Shaping a nanobody against an ABM domain-containing protein

How can a binder cover a greasy patch when charged groups sit along its rim? This site, on an ABM domain-containing protein from unclassified Chloroflexota, poses that problem. Its helices, strands and loops present aromatic and aliphatic side chains alongside glutamate, arginine and histidine. The binder is a 125-residue nanobody. Nothing here is measured at the bench: every structure and every outcome is a computer prediction.

Target sequence: MGENNMVVVQNRITAPASMAERIEHGFGQHSNLNEQPGFVSFKLLKATQAPGVAEDEVLYIASTEWESMEAYEAWRSGDAFARAHSGGQGPMRATLEIFEVKVTR

Starting nanobody: DVQLVESGGGSVQAGGSLRLSCAASGKSIDDYIMGWFRQAPGKEREGVAAGPSKDDPAYYADSVKGRFTVSLDNAENTVYLQMNSLKPEDTALYYCAALDLWSILPSGGGLYYYWGQGTQVTVSS

Here is the predicted structure of the unmutated complex.
Amino acid sequence: MGENNMVVVQNRITAPASMAERIEHGFGQHSNLNEQPGFVSFKLLKATQAPGVAEDEVLYIASTEWESMEAYEAWRSGDAFARAHSGGQGPMRATLEIFEVKVTR
Amino acid sequence: DVQLVESGGGSVQAGGSLRLSCAASGKSIDDYIMGWFRQAPGKEREGVAAGPSKDDPAYYADSVKGRFTVSLDNAENTVYLQMNSLKPEDTALYYCAALDLWSILPSGGGLYYYWGQGTQVTVSS
């Protein structure tokens, strides 16, 4: 049942609390991600209990699951990041973590 | 993709005001988090303001809070930056930017924006 090659890629997003509805609306919009080869699922998770979250901030995890690291890397490299190597920082911060799925039940 | 064009820059004396415009085409500004950035010669680009949206107020860098105001006109698909009480330190190339939240997922880390070409603001003492 479980896939030895599956990966979960999580973007940990910290933002001002005033941006919460915009973030949720933005990730609720349609994306061509569901059409990418090897894409499995997406979830936007909002922290309800997390140490270190400031009173005026929110923490989200945008979590994607992929059949393989190769599938994720193909999508990553094909994004026009691709879209803008411009690198400007807004009030949101995001950090990336990549996990292999070792056990599925 | 969204295309952004800034305008309204120019030269002004300290204490003066300018209003920058950012006209968007191709996509609605409602689909993005809009932001204003600036870059002085030899410096890194820095965020000035983010937003507003219909549902959220704008966010401002401490250095401009109380002096700059961001507003939007959805009918014209345009974002404005009203800059009052300008100081020589505000001299920079000002950029409008749009963040598509889906675009941050492939890279992790820093935020990606669609950018205009910038409009120059020069404040003399």

Residues are numbered sequentially along each chain, without an antibody numbering scheme. All mutations are in the binder, and each mutant is compared with the baseline, the best design up to that point.

Problem. A mutant combines Y to W at position 59, W to L at position 102 and P to G at position 106. In CDR2, Y59 rests on target P91. In CDR3, W102 touches target F27, S31, L33 and F42 and hydrogen-bonds to the backbone of G26 and Q29, while P106 meets target W75, R76 and D79. What is the verdict?

Solution. Favourable: predicted binding improves, and this becomes the baseline. W59 spans target P16 and P91, L102 touches target F27 and Q29, and G106 makes only glancing contact. Binder R45 and I104 gain backbone hydrogen bonds with target Q89 and N11, respectively. CDR3 may settle more easily with less bulk and rigidity, but no single mutation can take the credit.

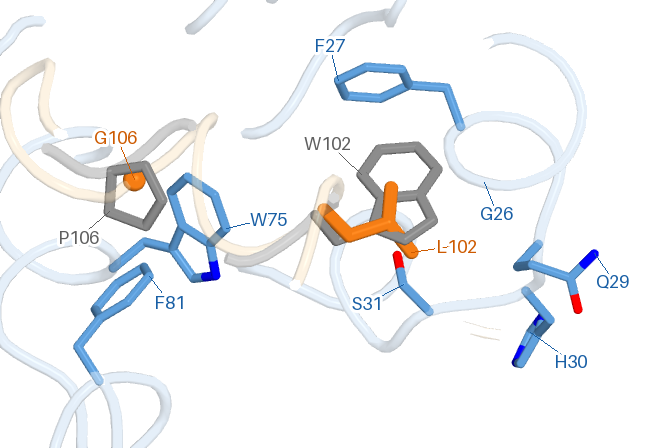
W to L at position 102 and P to G at position 106 near target F27, Q29 and W75, with old side chains gray, new ones orange and target residues blue. In every panel, a dashed line is a polar contact in that particular model; the discussion ignores those that don't recur across predictions.

Problem. Binder Y112, in CDR3, lies against target A84. True or false: Y to N at position 112 weakens predicted binding.

Solution. False; the mutant is predicted to bind more tightly and is kept. N112 only brushes target A84, while binder W59 gains target M19 and binder L105 loses target W75. Perhaps a large ring is unnecessary here, but the contacts do not explain the gain.

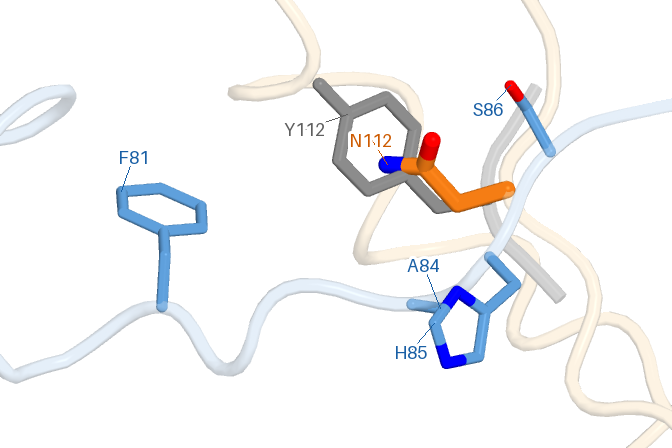
Y to N at position 112, with target F81, A84, H85 and S86.

Problem. Binder L102 touches target F27. Would L to Y at position 102 strengthen the grip?

Solution. No, predicted binding stays roughly where it was, so L102 remains. The tyrosine trades target F27 for S31, L33 and W75. Binder L105 regains target W75, but binder I104 loses its hydrogen bond to target N11. Gains and losses plausibly cancel.

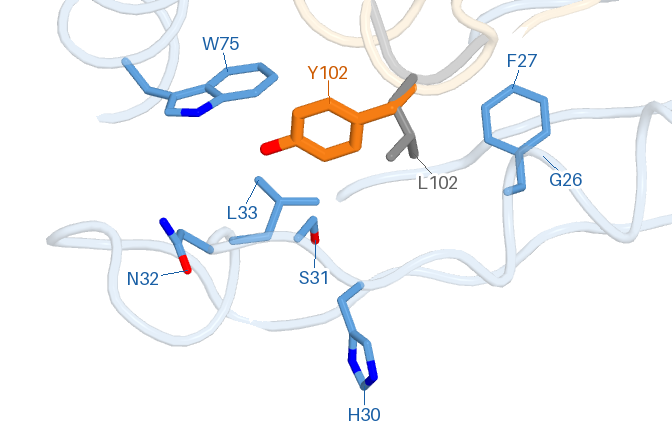
L to Y at position 102, with target F27, S31, L33 and W75.

Problem. Binder L99, in CDR3, leans on target M92. Would a mutant with L to M at position 99 outcompete the baseline?

Solution. Plausibly not; they look evenly matched in the model, and L99 stays. Methionine touches the same target residue, so one nonpolar side chain seems to stand in for another.

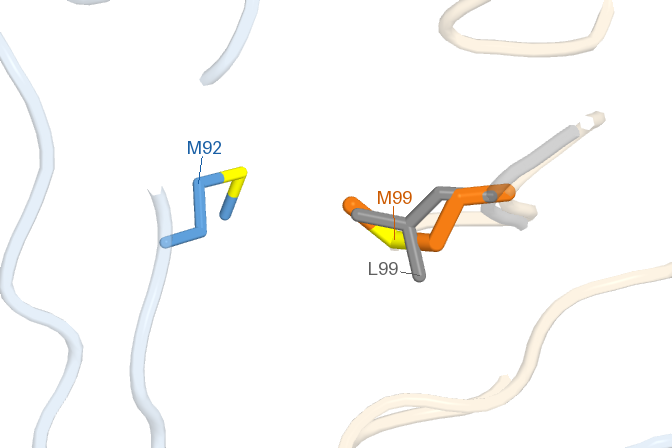
L to M at position 99, beside target M92.

Problem. Binder D56, in CDR2, forms a salt bridge with target R22 and hydrogen-bonds to the backbone of target E21 and R22. It also sits near the negative charge of E21. What is the verdict on D to S at position 56?

Solution. Favourable: computed binding improves, and S56 joins the baseline. The serine still touches target R22 and hydrogen-bonds to the backbone of target S18, which binder P57 now contacts too. Relieving the repulsion from E21 may be worth more than the salt bridge.

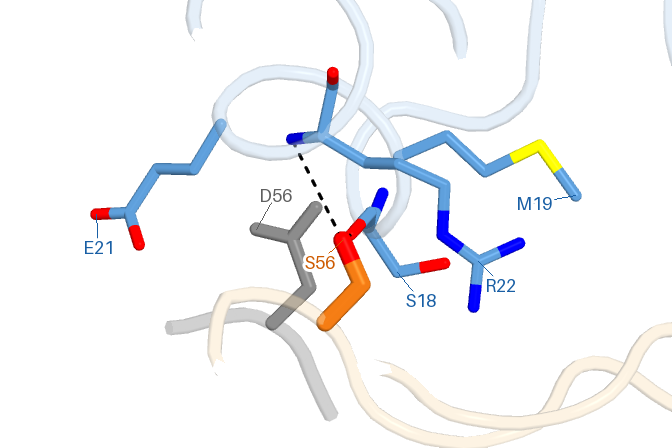
D to S at position 56, with target S18, E21 and R22.

Problem. A mutant combines S to D at position 53, S to V at position 103 and G to Y at position 110. Binder S53 hydrogen-bonds to target R22, binder S103 touches target F81, and binder G110 pairs backbone to backbone with target A94. True or false: this mutant binds less tightly than the baseline.

Solution. True, predicted binding is far weaker, and all three mutations are discarded. D53 only grazes target R22, V103 finds no consistent partner, and Y110 lies against target R83 without the bond to A94. Losing these contacts probably hurts, though the blame cannot be divided among the mutations.

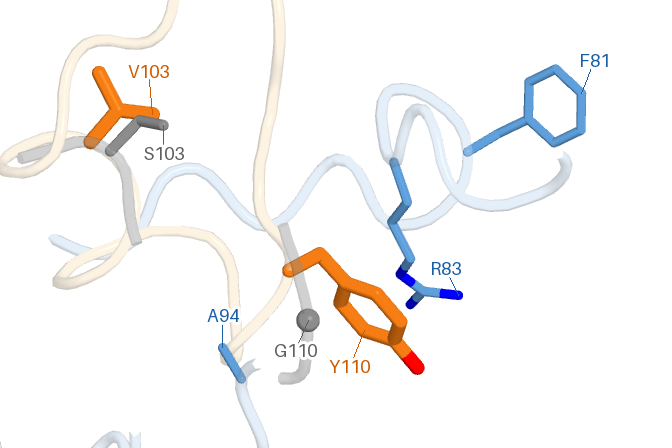
G to Y at position 110 and S to V at position 103, with target F81, R83 and A94.

Problem. Binder L105, in CDR3, sits against the rings of target F27 and F42. Would L to F at position 105 strengthen the grip?

Solution. No, it greatly weakens the modelled grip, so L105 stays. The phenylalanine reaches target V9, Q10, F42, A62, T64 and W75 and makes a backbone hydrogen bond to Y72. However, it leaves target F27, and binder G110 loses its bond to target A94. The larger ring probably displaces the loop, so touching more residues need not mean fitting better.

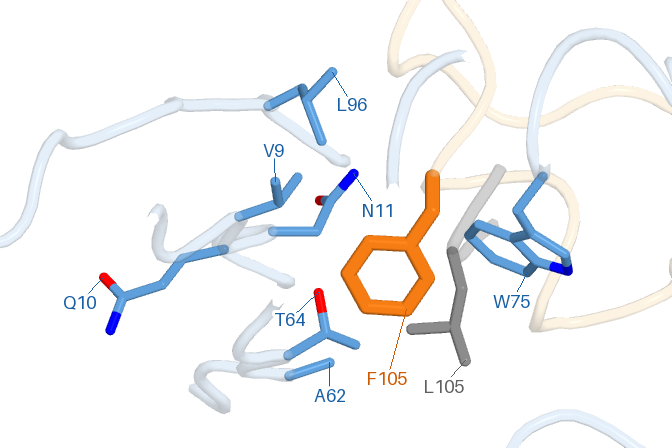
L to F at position 105, with target V9, Q10, A62, T64 and W75.

Problem. Binder D55, in CDR2, touches target E21, R22 and H25, with its charge close to that of E21. Would a mutant with D to Y at position 55 outcompete the baseline?

Solution. Yes, the prediction suggests it would, and it becomes the baseline. Y55 keeps all three neighbours and adds a hydrogen bond to target H25, while binder Y114 gains contact with target R83. A neutral ring likely covers this helix without repelling the glutamate.

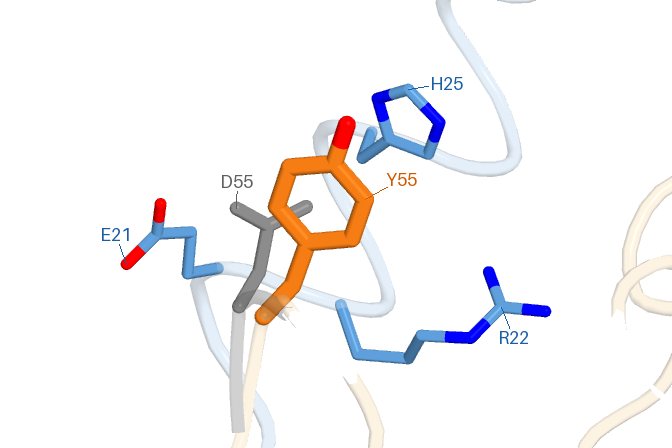
D to Y at position 55, with target E21, R22 and H25.

Problem. Binder S107, in CDR3, lightly brushes target N11 and R76. What is the verdict on S to H at position 107?

Solution. Unfavourable, with weaker predicted binding, so S107 remains. The histidine rests on target F81, but the bond between binder G110 and target A94 disappears. The added bulk may shift this stretch of the loop.

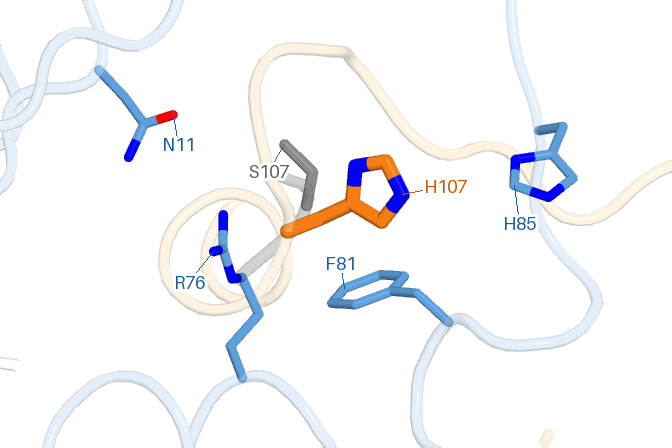
S to H at position 107, with target N11, R76, F81 and H85.

Problem. The backbone of binder Y113, in CDR3, hydrogen-bonds to the backbone of target H85. True or false: Y to D at position 113 loosens binding.

Solution. True, the prediction is far worse, and Y113 is retained. The model cannot place this mutant reliably, so its contacts are unknown. Aspartate could in principle make the same backbone bond. The ring may help support the loop, or a charge may be unwelcome here, but both ideas are guesses.

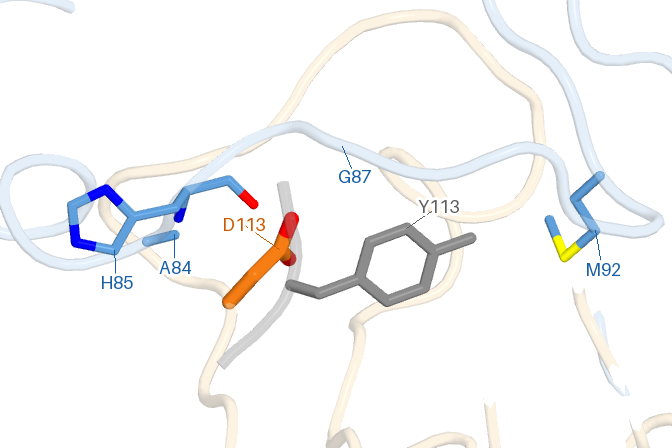
Y to D at position 113, overlaid on the earlier design's pose, with target A84, H85 and M92.

Problem. Binder L99 still meets target M92. Would L to F at position 99 strengthen the grip?

Solution. No, computed binding is about the same, and the baseline stands. F99 keeps target M92, while binder Y32 loses a backbone hydrogen bond to target R22. With L, M and F performing alike, this position seems to accept varied nonpolar shapes.

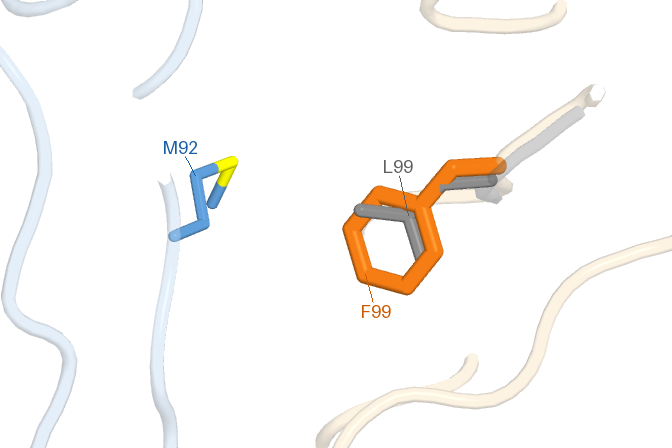
L to F at position 99, beside target M92.

Problem. Binder L101, in CDR3, nestles against target R22, I23 and F27. Would a mutant with L to S at position 101 outcompete the baseline?

Solution. No, it is predicted to lose by a wide margin and is dropped. S101 makes only faint contact with target R22 and G26. Binder L102 also loses target F27, and binder G110 loses target A94. A small polar side chain probably leaves this greasy patch unfilled and unsettles the loop.

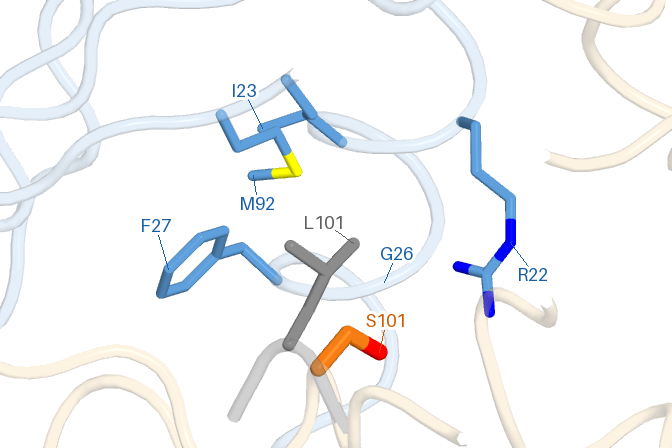
L to S at position 101, with target R22, I23, G26 and F27.

Problem. Binder D31, in CDR1, only skims target R22. What is the verdict on D to M at position 31?

Solution. Neutral. Predicted binding is essentially unchanged, and D31 stays. M31 has no lasting contact with the target, and binder Y32 loses its bond to target R22. The position appears too peripheral to matter much.

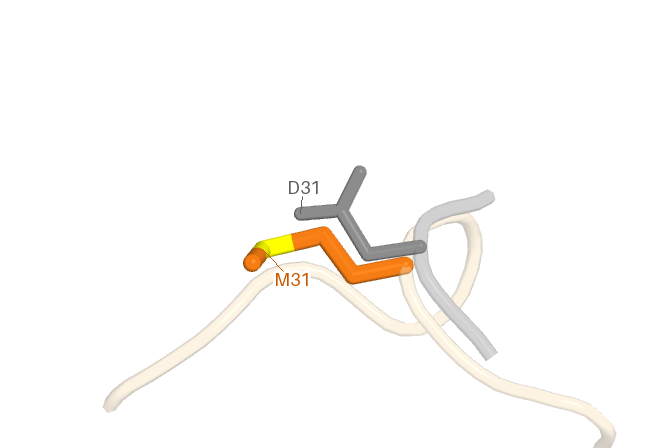
D to M at position 31, with no target residue near enough to draw.

Problem. Consider the same aspartate at the edge of target R22. True or false: D to T at position 31 weakens binding.

Solution. False; modelled binding is roughly equal, and the baseline holds. T31 also finds no regular partner. Target R22 exchanges its hydrogen bond with binder Y32 for bonds with binder G51, S53 and S56, suggesting that it has comparable ways to sit.

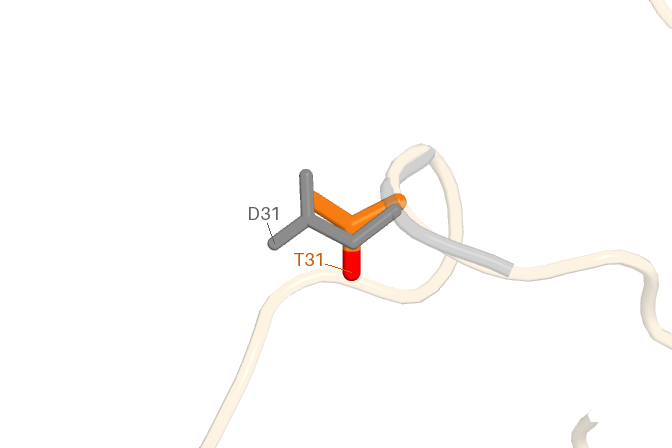
D to T at position 31, with no target residue within drawing range.

Problem. Binder W59 covers target P16, M19 and P91. Would W to Y at position 59, restoring the starting residue, strengthen the grip?

Solution. No, predicted binding stays about level, and W59 is kept. Y59 loses target M19 but holds both prolines, so either ring seems adequate. This hints that the first mutant owed its gain mainly to CDR3, although the surrounding residues have since changed.

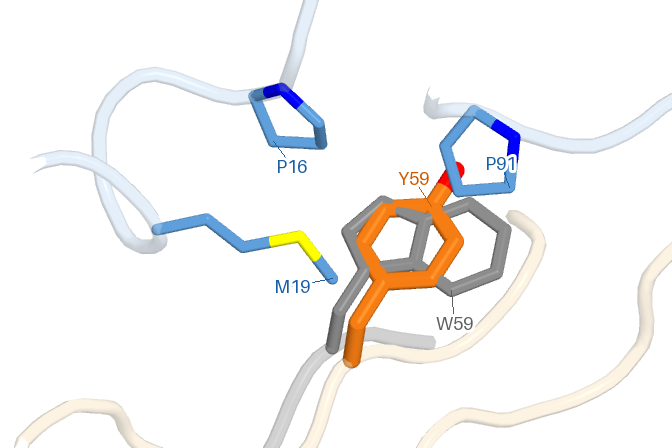
W to Y at position 59, with target P16, M19 and P91.

Problem. Binder L101 touches target R22, I23 and F27. Would a mutant with L to I at position 101 outcompete the baseline?

Solution. Yes, in the model it would, and I101 is adopted. It keeps target I23 and F27 and trades R22 for G26. Isoleucine preserves the nonpolar bulk that serine lacks, and its branch close to the backbone may fit the helix better than leucine does.

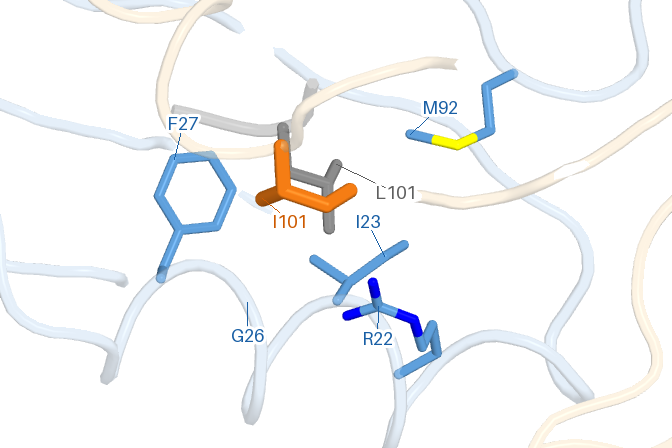
L to I at position 101, with target R22, I23, G26 and F27.

That mutant is the best design overall, with a confidently modelled interface and far better predicted binding than the start. It carries Y55, S56, W59, I101, L102, G106 and N112.

Final nanobody: DVQLVESGGGSVQAGGSLRLSCAASGKSIDDYIMGWFRQAPGKEREGVAAGPSKYSPAWYADSVKGRFTVSLDNAENTVYLQMNSLKPEDTALYYCAALDILSILGSGGGLNYYWGQGTQVTVSS

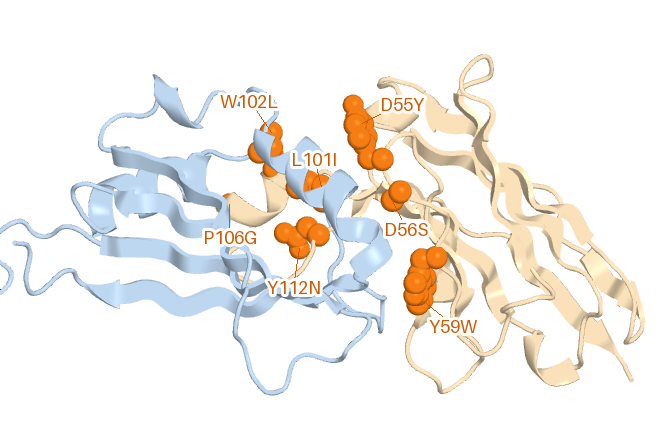
The final complex, with the target pale blue, the binder pale orange and side chains that differ from the start as orange spheres.

What does this target want? The predictions favor a nonpolar CDR3 core around target I23, F27 and F42, with isoleucine at binder position 101 and leucine at 105. Position 102 accepts leucine or tyrosine, and position 99 accepts leucine, methionine or phenylalanine against target M92. In CDR2, they favor neutral residues near target E21, namely tyrosine at 55 and serine at 56, and an aromatic ring at 59 over target P16 and P91. Asparagine is preferred to tyrosine at 112, while position 31 matters little.

They also favor preserving the backbone bonds from binder G110 to target A94 and from binder Y113 to target H85. The bond to A94 is missing in every weaker mutant whose contacts can be read. The choices to avoid, by these predictions, are acids beside target E21, serine at 101, larger side chains such as phenylalanine at 105 or histidine at 107, and aspartate at 113.